Mutating a minibinder against the haloacid dehalogenase-like protein Sgpp

Target, Sgpp from flowering plants: MKTLSMGSKSSSLGRIIAPVEAVLFDVDGTLCDSDPLHFYAFQEMLQEIGFNGGIPIDEEFYIKNIAGKNNADITQKLFPNDVERGANSIDEKEAMFRRFVIEQLKPVSGLCKVKKWVEDHGLKCAAVTNSSRINAELMISMLGLMDFFETIIIGDECEHPKPHP

Starting binder, 91 residues: QLRFDENFKGAFQLIYISPDSIDAVLVSKDGRILGRRRVDTKDFETFEDMMKALEKFLKENGIFFSSSSSSVEFLKKLGELLKKILEALSQ

Structure prediction before any mutation:
Amino acid sequence: MKTLSMGSKSSSLGRIIAPVEAVLFDVDGTLCDSDPLHFYAFQEMLQEIGFNGGIPIDEEFYIKNIAGKNNADITQKLFPNDVERGANSIDEKEAMFRRFVIEQLKPVSGLCKVKKWVEDHGLKCAAVTNSSRINAELMISMLGLMDFFETIIIGDECEHPKPHP
Amino acid sequence: QLRFDENFKGAFQLIYISPDSIDAVLVSKDGRILGRRRVDTKDFETFEDMMKALEKFLKENGIFFSSSSSSVEFLKKLGELLKKILEALSQ
Repeated sequence: MKTLSMGSKSSSLGRIIAPVEAVLFDVDGTLCDSDPLHFYAFQEMLQEIGFNGGIPIDEEFYIKNIAGKNNADITQKLFPNDVERGANSIDEKEAMFRRFVIEQLKPVSGLCKVKKWVEDHGLKCAAVTNSSRINAELMISMLGLMDFFETIIIGDECEHPKPHP
Repeated sequence: QLRFDENFKGAFQLIYISPDSIDAVLVSKDGRILGRRRVDTKDFETFEDMMKALEKFLKENGIFFSSSSSSVEFLKKLGELLKKILEALSQ
């Protein structure tokens, strides 16, 4: 019988344990290699608007100034004296990212076998991501997985415990 | 509301698959982590190899799946708890 611990050894058979209710898949880095596309989107967008004299940023610049920061911190860092240019650059970067997804995102190897495995085990599945709903739906659509997941769970949408007026 | 075998105290399990790991997490009905097992997967080269590791992990730990249908409402409620669960797993 297994206890409720998911720990090492079980010495019993036939006892009831808590069932698995869902399998949750992260999207970025799990279903597809989308993380580099964020860097490429910033790199191309900044070059197109003439940032740094049109010289593309490199990975070291990206890591130091952009990666892991919120949009306000990024725009303050890159455009300290031009708030409107900063805001426009984020919108353009998001559009560039979606273009790269359309052009470069490919189904992962083994996708058909994953769908079969889920079907064979009767699994209920959800995608989980901190990406925006627009980006998440695009990536999942490009992977051919829109009908595979019961729902798409967006981290920021889950942080609103009350409706707004 | 979560659906469980009548012999459970409302606890359930989630399988969370991320870039570096597969986690099996035992959760109370109010979202508290009761138990956890993790398999490090960062060295797997393909998604298929990662899924084989999941299947082996489930078999070795005697983990089973619910036979009942879950509603979209349940999965959305689960998403609202997910950040707490993932933060607890990071500690």

The binder's first strand pairs with the target strand around Ala22 to Phe25. Its first helix lies against target Lys113, Val114 and Trp117, and a binder loop follows target Ile17 to Glu21. Nothing here has been made or assayed, so all structures and binding effects are predictions.

Mutated residues always belong to the binder. Each design is built on the current lead and compared with it, beginning with the starting binder.

1. Glu6Ser + Asn7Asp + Phe8Asp + Glu87Lys. Loop residue Phe8 rests on target Ile16, Ile17 and Ala18, Asn7 grazes Ile16, and neither glutamate has a steady partner. Predicted affinity is essentially unchanged, so the lead stays. None of the new residues holds a contact, which suggests that the Phe8 patch is dispensable.

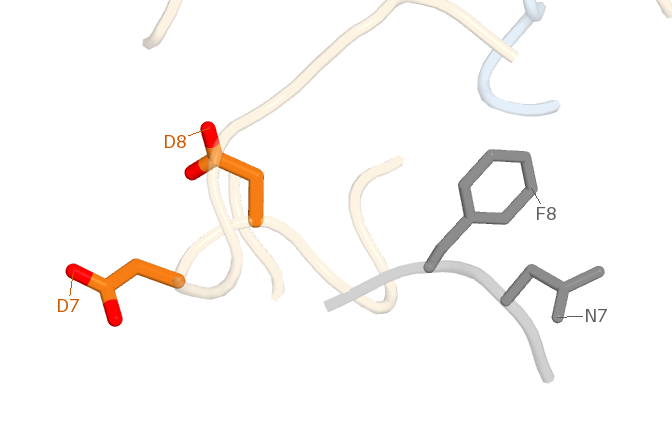
Phe8Asp and Asn7Asp, with old side chains gray and new ones orange; target residues, blue in these close-ups, are too distant to appear here. These views use one predicted model apiece and draw its polar contacts as dashes; the text follows the consensus of the predictions, so the two can differ.

2. Ala24Asp. This residue of the second strand only brushes target Met6. The design is predicted to bind more weakly and is dropped. Asp24 finds no partner, the pose shifts, and binder Gln13 stops packing on target Ala18. A charge may disturb the binder's own sheet here.

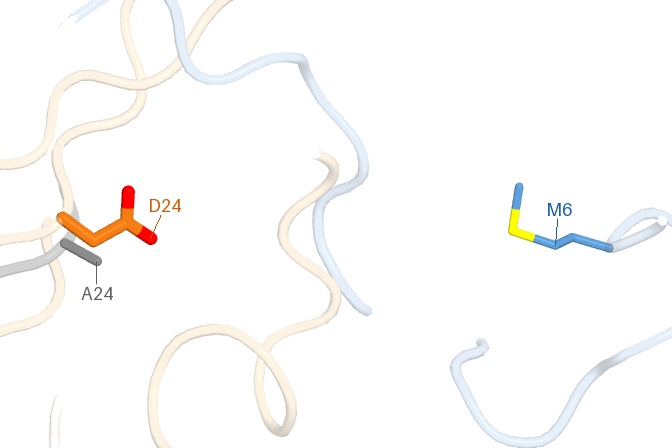
Ala24Asp with target Met6.

3. Phe47Trp. In the first helix, Phe47 sits among target Phe25, Thr30, Leu31, Val108 and Val114. The predicted effect is positive, and this becomes the current lead. In a shifted pose, Trp47 gives up target Leu31, reaches Ser109, Gly110 and Leu111, and hydrogen bonds to the Thr30 backbone, while its own backbone bonds to Ser109. The larger indole probably fills this mostly nonpolar pocket better, and it offers an NH donor that phenylalanine lacks.

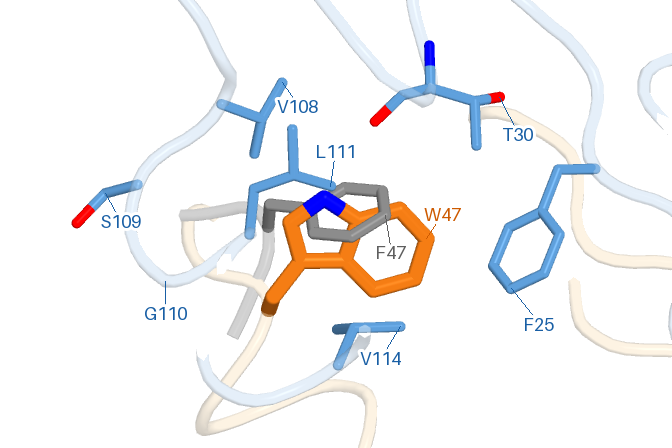
Phe47Trp among target Phe25, Thr30, Val108 to Leu111 and Val114.

4. Arg37Asn + Leu54Ala + Glu55Pro + Lys83Arg. Leu54 and Glu55 both lie against target Trp117, with Glu55 also hydrogen bonding to it. Arg37 touches target Leu13, and Lys83 skims Gly155. Predicted affinity is much lower, and the lead stands. Arg83 reaches target Glu159, but the other mutated positions lose their contacts. Uncovering Trp117 and putting proline in a helix are both plausible causes.

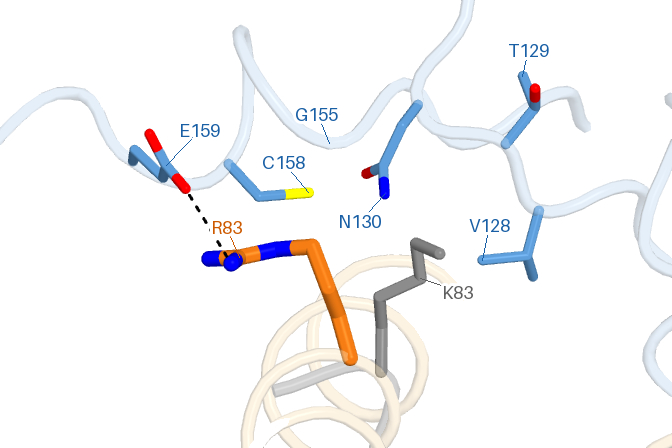
Lys83Arg near target Gly155, Cys158 and Glu159.

5. Ser70Lys. This loop serine hydrogen bonds to target Glu21 and touches Lys124. The prediction comes out about level, and the mutation is not kept. Lys70 forms a salt bridge with target Glu21, perhaps just trading one polar interaction for another of similar value.

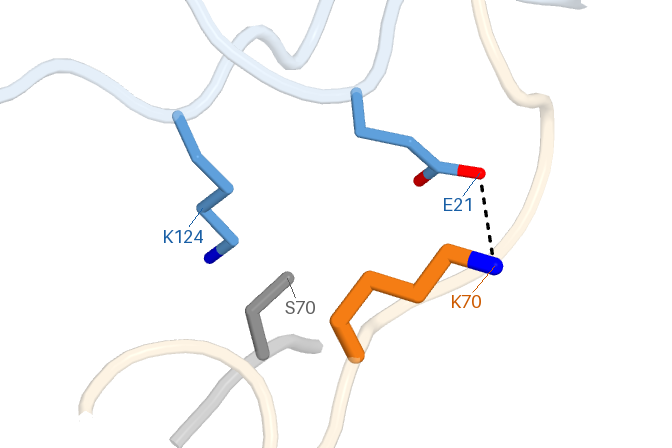
Ser70Lys with target Glu21 and Lys124.

6. Glu80Asp. In the current lead, this second-helix glutamate has no stable target contact. Predicted binding hardly moves, so Glu80 stays. Asp80 merely grazes target Cys158 and Glu159, as fits a peripheral position.

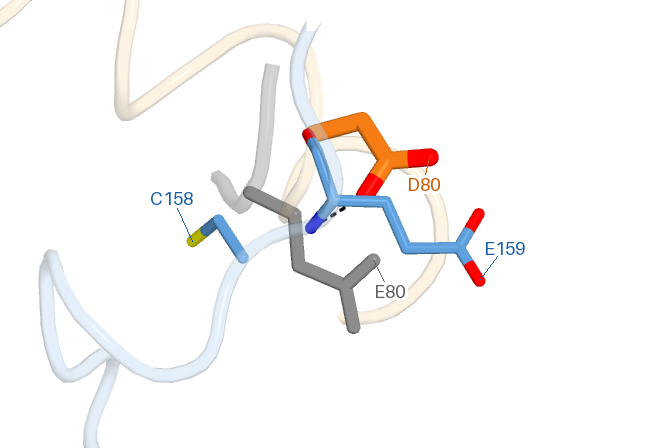
Glu80Asp beside target Cys158 and Glu159.

7. Glu55Met + Leu58Arg + Ile63Thr + Gly79Lys. Glu55 and Leu58 contact target Trp117, while Ile63 and Gly79 lightly touch Val20 and Ile153, respectively. The design falls far behind in the prediction and is discarded. Met55 still packs on Trp117 but loses the hydrogen bond, Arg58 moves to target Val20 and His121, and binder Phe64 leaves target Ile17 and Ala18. Disruption around Trp117 may be responsible, though no mutation is isolated.

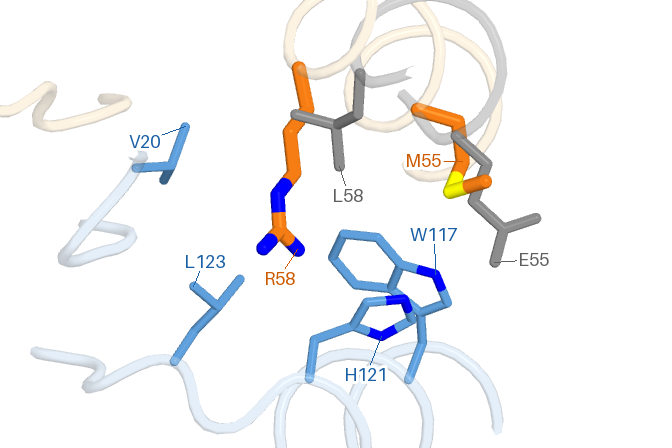
Glu55Met and Leu58Arg with target Val20, Trp117, His121 and Leu123.

8. Leu14Glu + Ile15Leu + Glu48Gln + Val72Ser. On the pairing strand, Leu14 covers target Ala22, and Ile15 packs on Val20 and Val23 while bonding to the target backbone. Glu48 forms a salt bridge with target Lys113, and Val72 brushes Glu150. By the model, this design is far less likely to bind, and it is rejected. It has no reliable pose, so I can only suspect the charge beside Ala22, the loss of a strand-favoring isoleucine or the neutralized salt bridge.

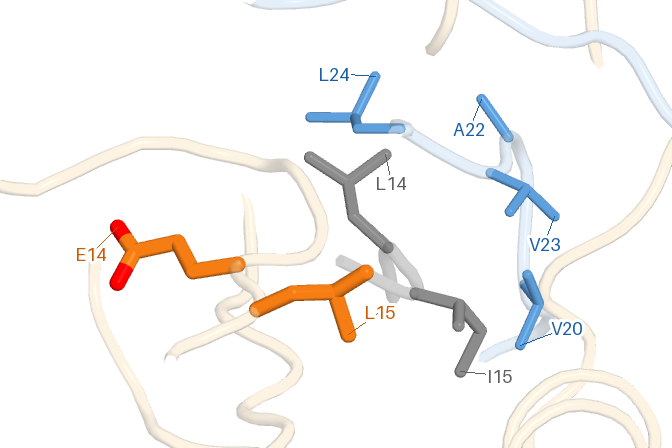
Ile15Leu and Leu14Glu, overlaid on the lead's pose, with target Val20 and Ala22 to Leu24.

9. Ile17Gln + Ser18Pro + Phe64Leu + Glu87Ile. Ile17 packs on target Val23 and Phe25 and pairs with the backbone of Leu24 and Asp26. Ser18 grazes target Asp26 and Thr30, Phe64 covers Ile17 to Pro19, and Glu87 is free. The predicted effect is strongly negative, leaving the lead in place. No trustworthy pose emerges. A polar residue at 17 followed by proline could well spoil both the packing and the strand geometry.

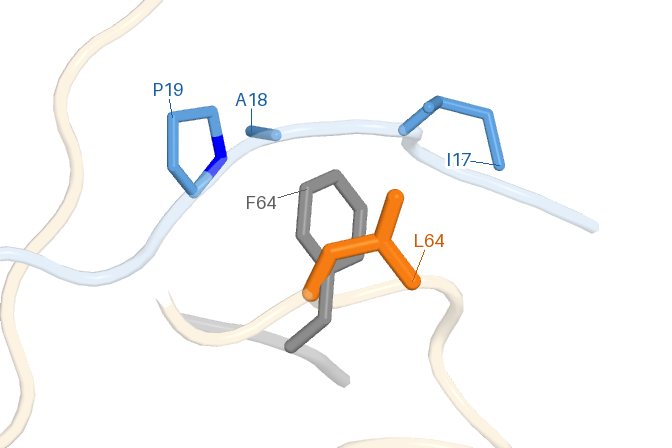
Phe64Leu with target Ile17, Ala18 and Pro19.

10. Ala11Gly + Arg37Leu + Glu48Gln + Glu55Asn. Ala11 skims target Ala18 and Pro19, and Arg37 touches Leu13. The glutamates make the first helix's polar links to target Lys113 and Trp117. Predicted affinity drops sharply, and the design is set aside. The model cannot place the binder with confidence, possibly because both links are altered at once.

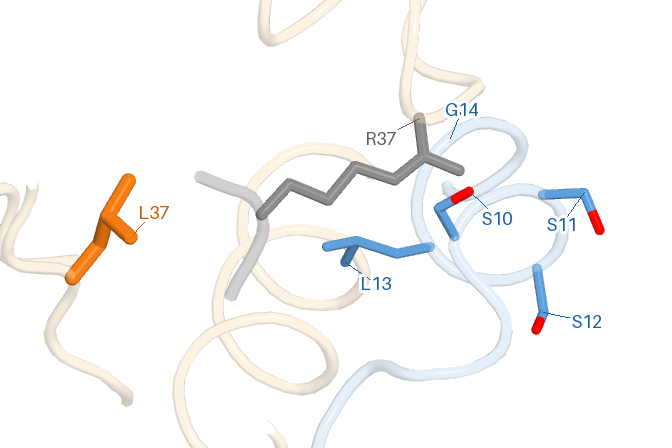
Arg37Leu, overlaid on the lead's pose, near target Ser10 to Gly14.

11. Gly35Phe + Glu55Trp + Lys83Ser + Gln91Tyr. Glu55 bonds to target Trp117, while the others make glancing contacts with Leu13, Gly155 and Lys2, respectively. This design is predicted to bind much more weakly and goes no further. Trp55 packs on target Trp117 and His121 without the hydrogen bond. The pose shifts, and binder Gln13 loses its backbone bond to target Pro19. Added bulk may be a poor substitute for the polar contact.

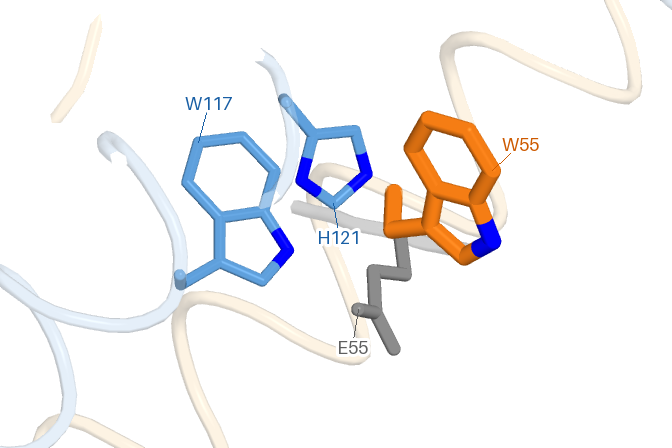
Glu55Trp with target Trp117 and His121.

12. Leu14Phe + Arg37Glu + Thr46Asp + Phe65Glu. The first three touch target Ala22, Leu13 and Ser109, respectively, and Phe65 nestles among Val20, Trp117, His121 and Leu123. The prediction is about even, so the lead is retained. Glu65 loses most of that packing and Asp46 has no partner, but Phe14 adds target Leu24 and Glu37 hydrogen bonds to Ser11 and Ser12. Binder Phe64 also moves onto target His121, so gains may offset losses.

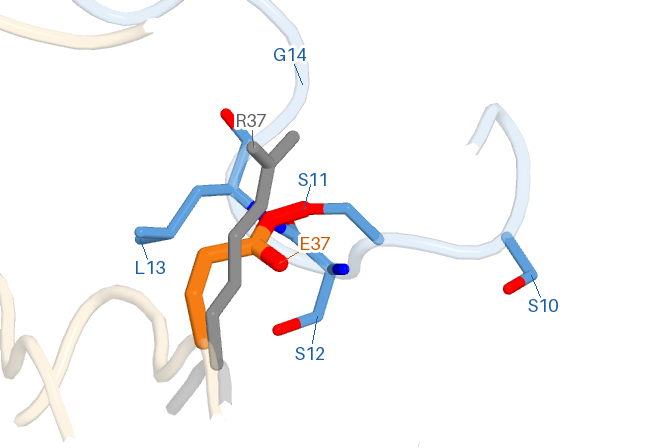
Arg37Glu alongside target Ser10 to Gly14.

13. Gly35Asp + Asn61Glu + Val72Ala + Lys84Arg. The first three only brush target Leu13, Gly14 and Glu150, respectively, and Lys84 has no steady contact. Predicted affinity is similar, and none is carried forward. Asp35 now rests on target Leu13 and Glu61 skims Ser11, small changes at what seems a tolerant rim.

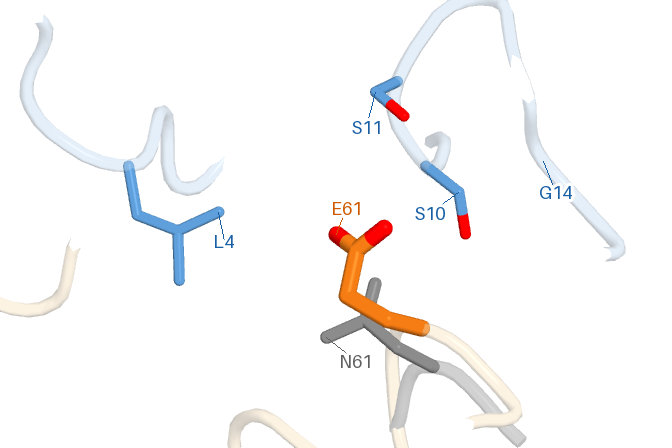
Asn61Glu near target Leu4, Ser10, Ser11 and Gly14.

14. Asn7Ser + Leu14Gln + Leu54Phe + Lys84Thr. Leu14 lies on target Ala22 and Leu54 on Trp117, while the other two lack partners. The design comes out well behind in the prediction and is abandoned. Gln14 moves to target Leu24, Phe54 stays on Trp117, and binder Ser66 loses its backbone bond to target Val20. Position 14 may need a nonpolar side chain, given designs 8 and 12, although crowding by Phe54 could also explain this.

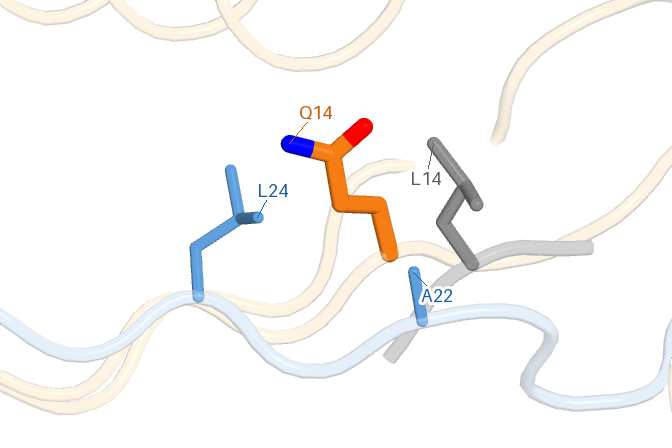
Leu14Gln with target Ala22 and Leu24.

15. Lys83Glu. This second-helix lysine barely reaches target Gly155. The predicted effect is neutral, and the lead is unchanged. Glu83 settles against target Cys158 in a shifted pose. Since charge reversal is tolerated, position 83 probably did not drive the losses in designs 4 and 11.

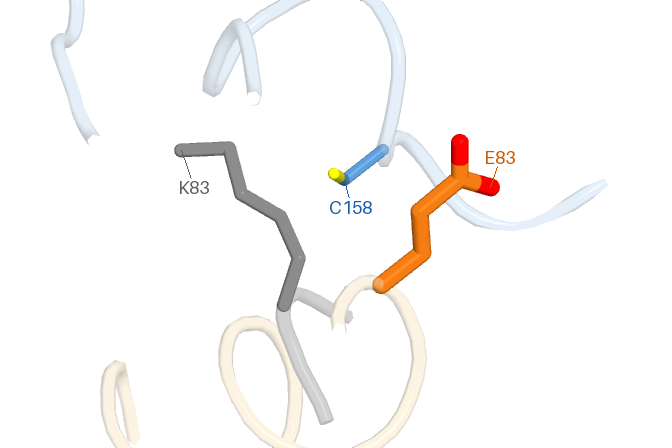
Lys83Glu beside target Cys158.

16. Pro19Ser + Thr46Asn + Met51Leu + Ser70Lys. Pro19 touches target Asp26 and Gly29, Thr46 touches Ser109, Met51 packs on Val114 and Trp117, and Ser70 bonds to Glu21. This design is predicted to bind more tightly and takes over as the current lead, with all four mutations. Ser19 gains a backbone hydrogen bond to target Thr30, and Leu51 extends its packing to Lys113. Asn46 and Lys70 stay by target Ser109 and Glu21. Ser70Lys was neutral alone, so the gain more likely comes from the others, which cannot be separated.

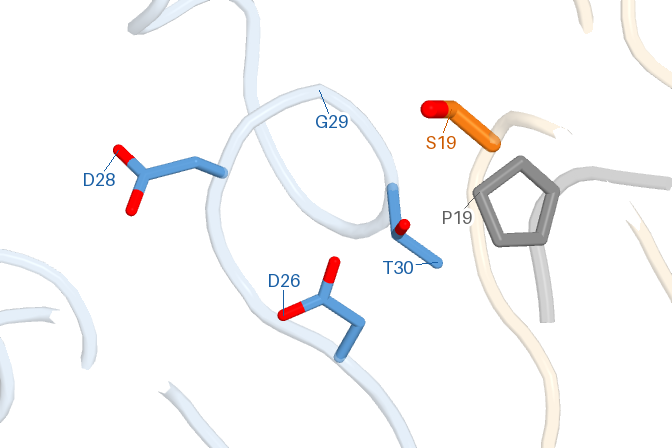
Pro19Ser with target Asp26, Asp28, Gly29 and Thr30.

17. Leu14Gln + Leu51Asn + Glu55Ser + Lys83Leu. Leu14 contacts target Ala22, Leu51 spans Lys113, Val114 and Trp117, Glu55 bonds to Trp117, and Lys83 rests on Gly155. The model finds binding much less likely, so the lead holds. There is no dependable pose to inspect, but polar replacements at 14 and 51 would plausibly weaken both the strand and helix contacts.

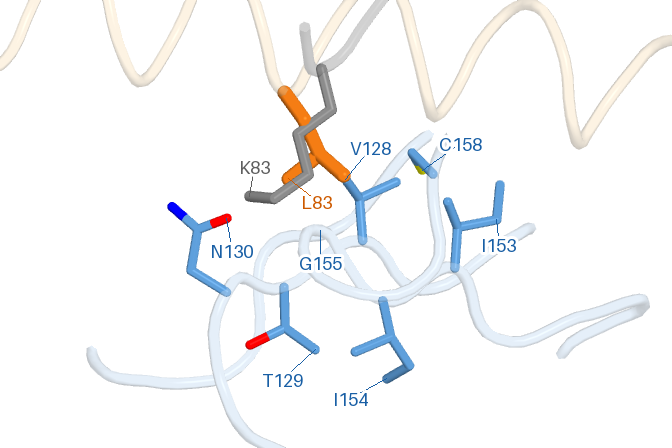
Lys83Leu near target Val128 to Asn130, Ile153 to Gly155 and Cys158.

The best overall is design 16, which carries Pro19Ser + Thr46Asn + Phe47Trp + Met51Leu + Ser70Lys. Its predicted affinity is far higher than the starting binder's, and its interface is modelled with confidence.

Final binder: QLRFDENFKGAFQLIYISSDSIDAVLVSKDGRILGRRRVDTKDFENWEDMLKALEKFLKENGIFFSSSSKSVEFLKKLGELLKKILEALSQ

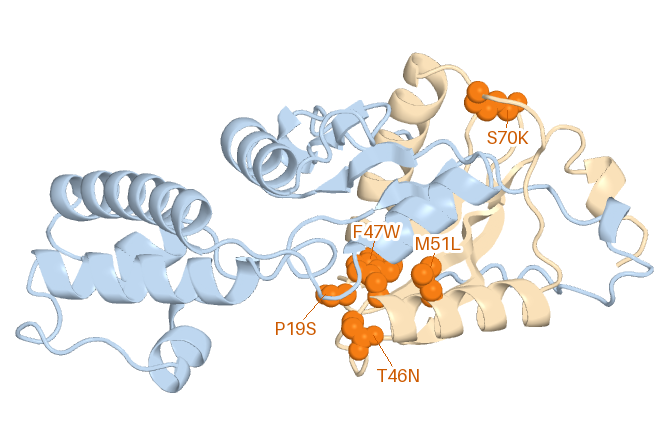
The final complex, with the target pale blue, the binder pale orange and side chains that differ from the start as orange spheres.

For this target, the predictions favor a binder strand, residues 13 to 17, paired with target Pro19 to Asp26 and nonpolar at 14, 15 and 17. They favor tryptophan at binder 47, in the pocket by target Phe25, Thr30 and Val108 to Val114, which is the only gain traced to a single mutation. The preferred helix has leucines at 51, 54 and 58 around target Trp117, with Glu55 bonding to it and Glu48 pairing with target Lys113. Every design that replaces either glutamate is predicted to be much weaker, though always with other mutations present. Binder Ser19 suits the target loop at Thr30, and Phe64 and Phe65 pack around the target's Ile17 to Val20 loop, with Phe65 apparently replaceable when other contacts compensate.

The predictions argue against aspartate at binder 24 and, less directly, against proline at 18 or 55 and polar side chains at the nonpolar strand and helix positions. Binder positions 8, 70, 80 and 83 accept substitutions with little predicted effect.